Designing a minibinder against competence protein ComEA

How does a small helical protein hold on to a surface that is part oil and part charge? This site on ComEA, a competence protein from Gammaproteobacteria, posed that problem. Leucines and phenylalanines offered surface to bury, but near them lay glutamates, glutamines and a glycine-rich loop, whose polar groups are costly to cover unless they find new partners.

The target sequence: MTQTISWIRTGLLAFALTFVPASLSLAAEGNTATAPVTDKVNINTADAQTMASKLKGIGLKKAEAIVAYRTANGEFKHLEELLLVRGIGQSILEKNQHSISL

The starting binder, 89 residues long: SEFEKEAARLQALGPELAERAERIGRENGLSENRVRISITFVNIVLALHLTNPEIARDALRDQIEDAENDPKRRAIAEFYKYVLAILSQ

Folding the sequences together gives this model.
Amino acid sequence: MTQTISWIRTGLLAFALTFVPASLSLAAEGNTATAPVTDKVNINTADAQTMASKLKGIGLKKAEAIVAYRTANGEFKHLEELLLVRGIGQSILEKNQHSISL
Amino acid sequence: SEFEKEAARLQALGPELAERAERIGRENGLSENRVRISITFVNIVLALHLTNPEIARDALRDQIEDAENDPKRRAIAEFYKYVLAILSQ
């Protein structure tokens, strides 16, 4: 029974905004897409090592927890979902809020 | 059904909790950004409570502990305790 995961996604859709399609990232691979040279880290696509190196207060363990969360629960739709990841508090989120993209 | 009744009750709570958080922010000099993060987090917790109530309440407890460790965020901790009490009824 996977009803728990399905209902979390369903409940978030009742309160959530539109999600940017993953197919857009495939279209950008053939070009450097100069916008990605910004300091932002896409927490839906970056690996744990990249997040640990670029995000403040997030070491490899917390970055691995972020990857585990999105693998189990689907991609982040709000930055604030990071607060569901153990060890990530509001101070860490505030420090990184301008360095994170979805 | 009981699920639909609970979903409707939690949905009705969202605006009330947002208004409360905004009032607490004004009374305690909290930035609009900090209040907005707290409101969004609580809305996520309300949705999660429908399917994983223990996980939702544990997430609140974690953030209460985090906020209590910072004197500047004690008002936020009190707001989260208020939400936790509602979800623990």

At the outset, the binder's second helix lay across the target's E80, L83 and L84, and binder R34 formed a salt bridge with target E94. All substitutions were made in the binder, and each variant was built on the running best and compared with it. Every structure and outcome here came from a computer model's picture of the interface, and none was measured.

1. With D62W, the binder was predicted to bind more tightly. The aspartate, in the third helix, had made no steady contact, whereas tryptophan packed against the target's loop at R86, G87, I88 and G89. Glycines leave the backbone exposed, which probably suited a broad, flat ring. The pose also shifted, bringing binder Q11 and N43 against target F19. This variant became the running best.

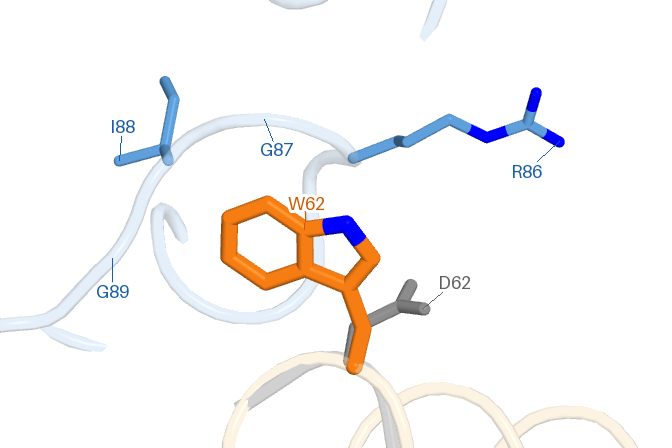
D62W beside target R86, G87, I88 and G89, with the old binder laid onto the new pose, the old side chain gray, the new one orange and the target's residues blue. Dashes in these pictures mark polar contacts in a single prediction; some don't hold up in repeat predictions, and the text doesn't count them.

2. R34V+W62A weakened predicted binding. Valine at 34, in the second helix, kept the backbone hydrogen bond to target Q90 but gave up the packing and salt bridge with E94, which paired with binder R73 instead. Alanine at 62 lost hold of the loop. Either loss could have mattered, and W62 stayed.

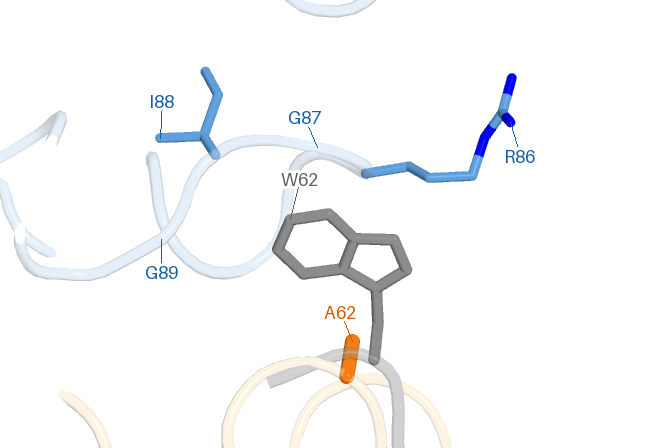
W62A beside target R86, G87, I88 and G89.

3. E22S left predicted binding about the same. Neither side chain at this first-helix position touched the target steadily, so the charge apparently contributed little. A new contact between binder A59 and target L84 brought no evident benefit, and the substitution was not kept.

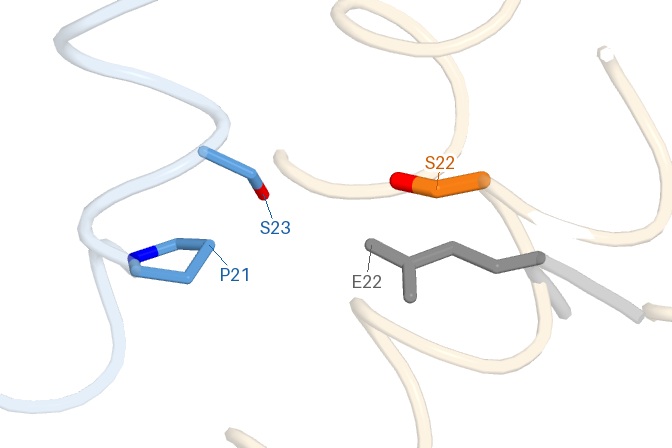
E22S with target P21 and S23.

4. L46A also made little difference to predicted binding. The leucine, in the second helix, had rested on target F15, while alanine made no steady contact and the pose shifted. That hydrophobic contact seemed dispensable, but the running best kept its leucine.

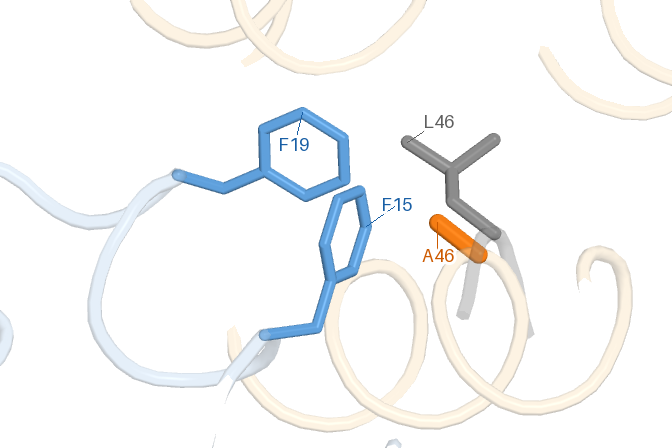
L46A with target F15 and F19.

5. The variant A47I+A59W was predicted to bind far more weakly. Binder A47, in the second helix, had fitted against target L12 and F15, and A59, in the third, had grazed L84. Afterwards the model could not place the binder with confidence, leaving no contacts to interpret. Crowding by either larger side chain was plausible, and both alanines were retained.

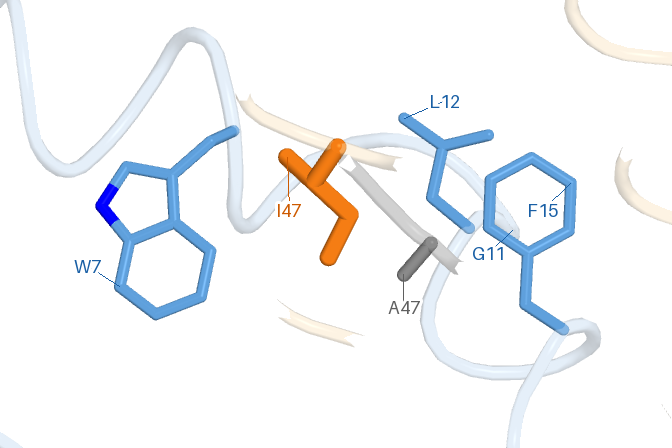
A47I among target W7, G11, L12 and F15.

6. For P15R, predicted binding hardly moved. The first-helix proline had packed on target F19, but arginine found no steady partner, and binder W62 slipped away from target I88. Neither contact appeared essential, and the proline stayed.

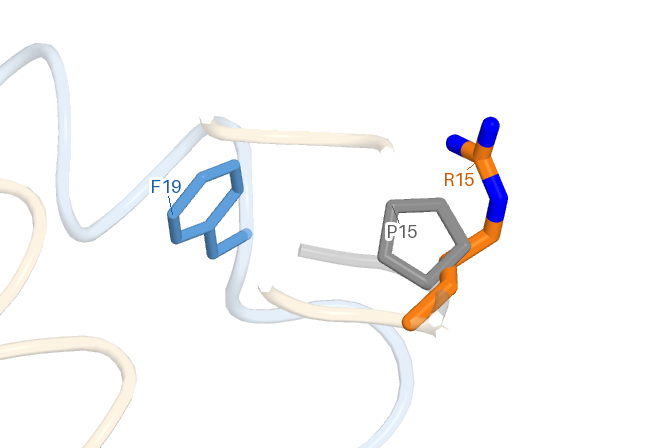
P15R beside target F19.

7. F41W was predicted to bind about as tightly as the running best. In the second helix, phenylalanine had packed on target L83, and the larger indole reached E80 and L84 as well. There was evidently room for either ring, but wider contact brought no advantage, so F41 remained.

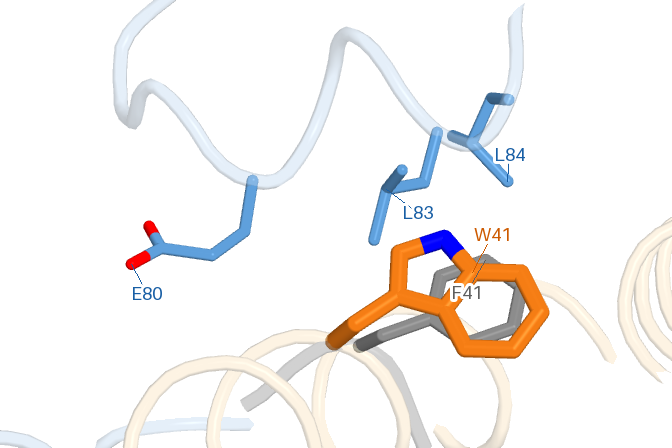
F41W against target E80, L83 and L84.

8. Predicted binding was essentially unchanged by L50I. Isolating the branch point closer to the backbone, as isoleucine does, cost this second-helix position its contact with target F15, and binder I37 also left target L93. As at position 46, touching F15 seemed optional. The substitution was set aside.

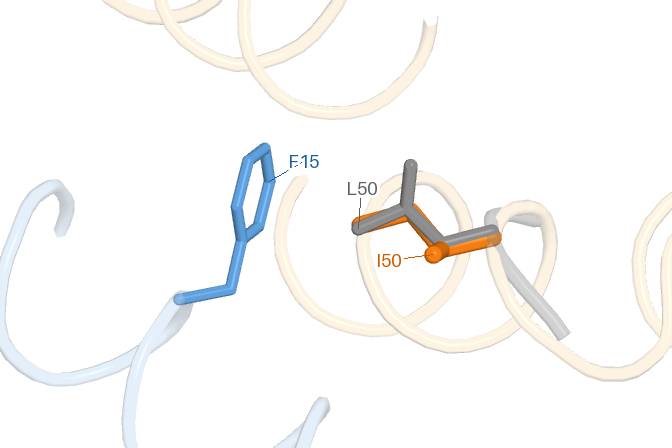
L50I beside target F15.

9. A12K had no appreciable effect on predicted binding. Neither alanine nor lysine at this first-helix position made steady contact with the target, so the added charge presumably faced solvent. It was not carried forward.

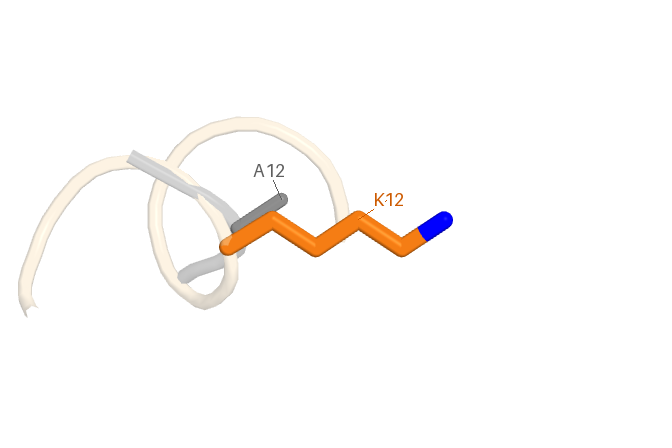
A12K with the old binder laid onto the new pose and no target residue close enough to be drawn.

10. I44W was predicted to bind much more weakly. Isoleucine, in the middle of the second helix, had nestled among target L12, E80, E81 and L84. Tryptophan kept E81 but otherwise met F19 and H78, and the pose shifted, pulling binder Q11 off F19. The ring was probably too bulky for the space that isoleucine filled, and I44 was retained.

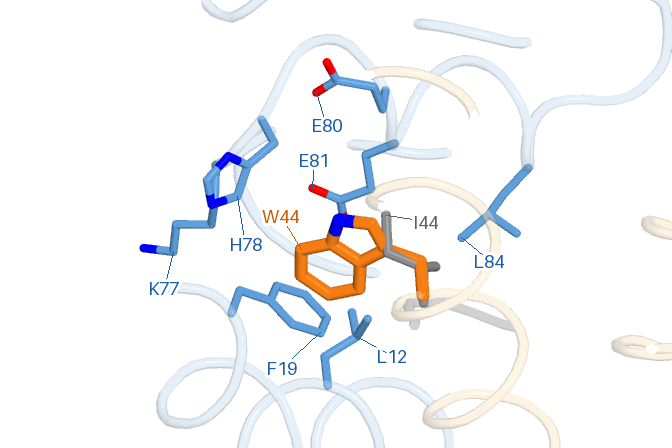
I44W among target L12, F19, K77, H78, E80, E81 and L84.

11. A large drop in predicted binding followed Q11E+Q63L. Binder Q11, in the first helix, had packed on target F19. Q63, in the third, had packed on target L83 and hydrogen-bonded to the backbone of L83 and I88. No reliable pose emerged for the variant. Leucine cannot make those hydrogen bonds, and glutamate would put a charge beside an aromatic ring, so either could have been responsible. Neither was kept.

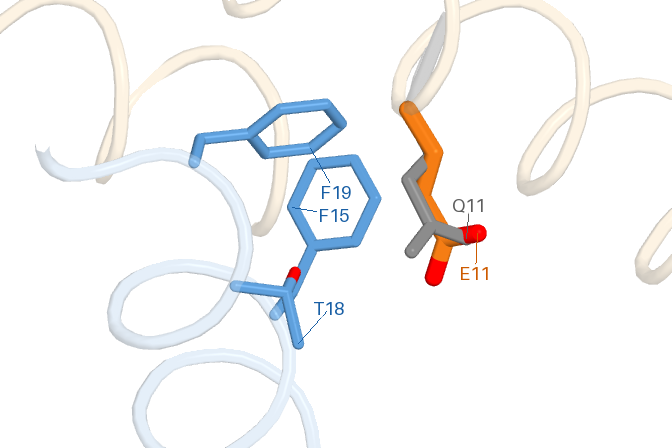
Q11E near target F15, T18 and F19, with the variant laid onto the earlier design's pose.

12. I37Y+W62S was likewise predicted to bind far more weakly. Isoleucine at 37, in the second helix, had packed on target Q90 and L93. Tyrosine spread over E80, L93, E94 and Q97 and hydrogen-bonded to Q97, while serine at 62 only brushed R86. The pose shifted, and binder Q11 and N43 left target F19. Losing the tryptophan was a plausible cause, though tyrosine may have contributed despite its new contacts. The running best stood.

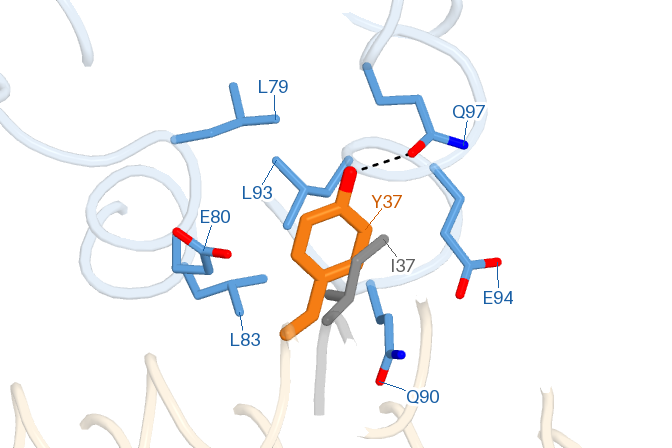
I37Y among target L79, E80, L83, Q90, L93, E94 and Q97.

13. With E22I, predicted binding stayed roughly level. Unlike the glutamate, isoleucine packed against target L24, but this contact apparently lay too far toward the edge of the site to matter. E22 remained.

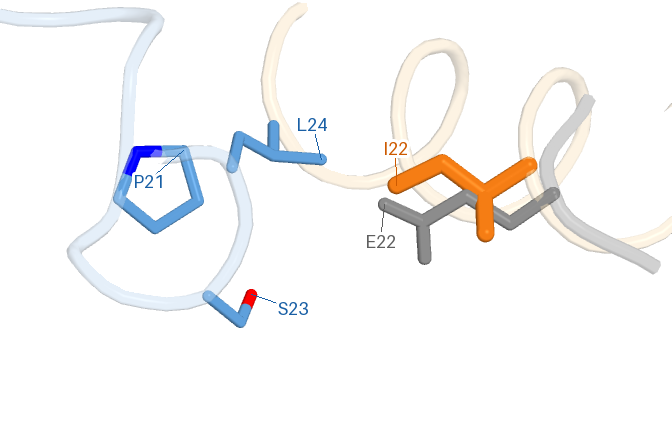
E22I with target P21, S23 and L24.

14. The pair A12D+Q63N was predicted to bind more weakly. Aspartate at 12 made no steady contact, just as alanine had not. Asparagine at 63, a methylene shorter than glutamine, kept the hydrogen bond to the backbone of target L83 but lost the bond to I88 and the packing on L83. In the shifted pose, binder D66 reached target G89 and Q90, while binder Q11 and N43 left F19 and A47 left F15. The contacts did not reveal which substitution was responsible, and the pair was dropped.

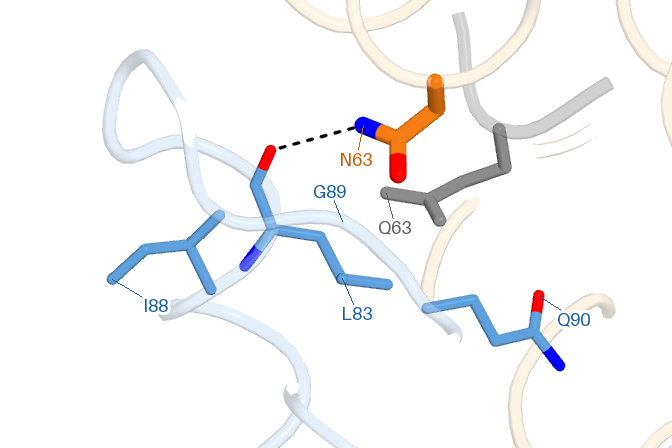
Q63N beside target L83, I88, G89 and Q90.

15. Q63N+R73Y was predicted to bind more tightly. Asparagine again bonded only to the backbone of target L83. In a binder loop, R73 had barely reached target Q90 and S91, whereas tyrosine packed on both and on E94, to which it also hydrogen-bonded. Binder I37 gained contact with E94, and S38 lost a hydrogen bond to Q90. A ring tipped with a hydroxyl suits such a polar surface, making tyrosine the likelier source of the gain, although it was never tried alone. Both substitutions joined W62 in the running best.

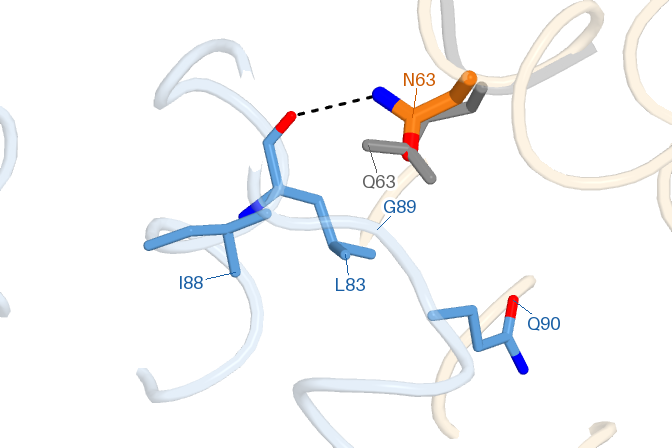
Q63N, made together with R73Y, beside target L83, I88, G89 and Q90.

16. Predicted binding became much weaker with R34M+Y80F. Methionine at 34 packed on target Q90 and E94 but lost the salt bridge and the backbone hydrogen bond. Phenylalanine at 80, in the fourth helix, touched Q90 but lacked the hydroxyl that had bonded to it. The pose shifted, and binder I37 and Y73 lost their packing on E94, which paired with binder K72. Greasy contact seemed a poor replacement for polar bonds here, though the two substitutions could not be separated. Neither was kept.

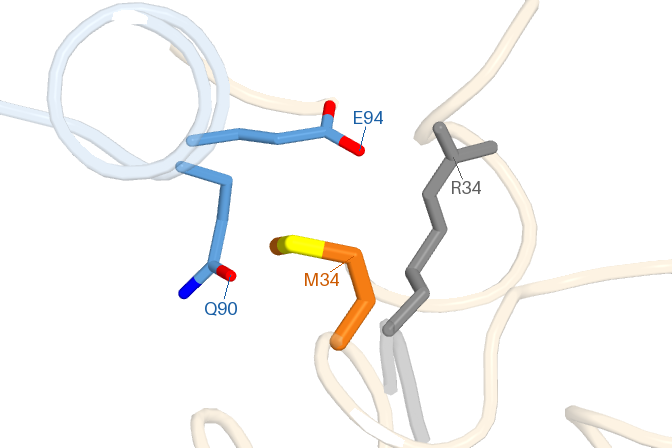
R34M beside target Q90 and E94.

The best design overall was variant 15, carrying D62W+Q63N+R73Y. It had a confidently modelled interface and was predicted to bind more tightly than the starting binder.

Its sequence: SEFEKEAARLQALGPELAERAERIGRENGLSENRVRISITFVNIVLALHLTNPEIARDALRWNIEDAENDPKYRAIAEFYKYVLAILSQ

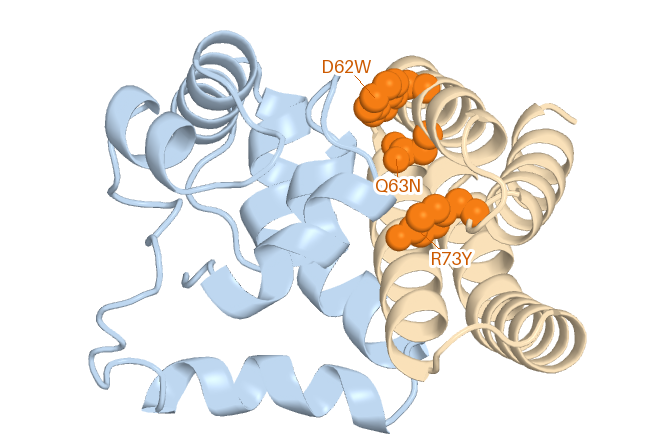
The whole final complex, with the target pale blue, the binder pale orange and the side chains that differ from the start as orange spheres.

What, then, did this target want from a binder? The predictions favored a snug hydrophobic face on the second helix, with I37, an aromatic ring at 41 and a compact aliphatic side chain at 44 covering target E80, L83 and L84. They also favored tryptophan at 62, laid against the target loop that begins around R86.

Around that core, the better designs offered polar partners: an amide at 63 for the backbone of target L83, arginine at 34 and tyrosine at 73 for E94, and tyrosine at 80 for Q90. These preferences came from paired substitutions and were less certain.

The predictions argued against tryptophan at 44, against enlarging 47 and 59 together, and against combinations that shrank 62 or stripped away those polar groups. Single substitutions at binder positions 12, 15, 22, 46 and 50 made little difference.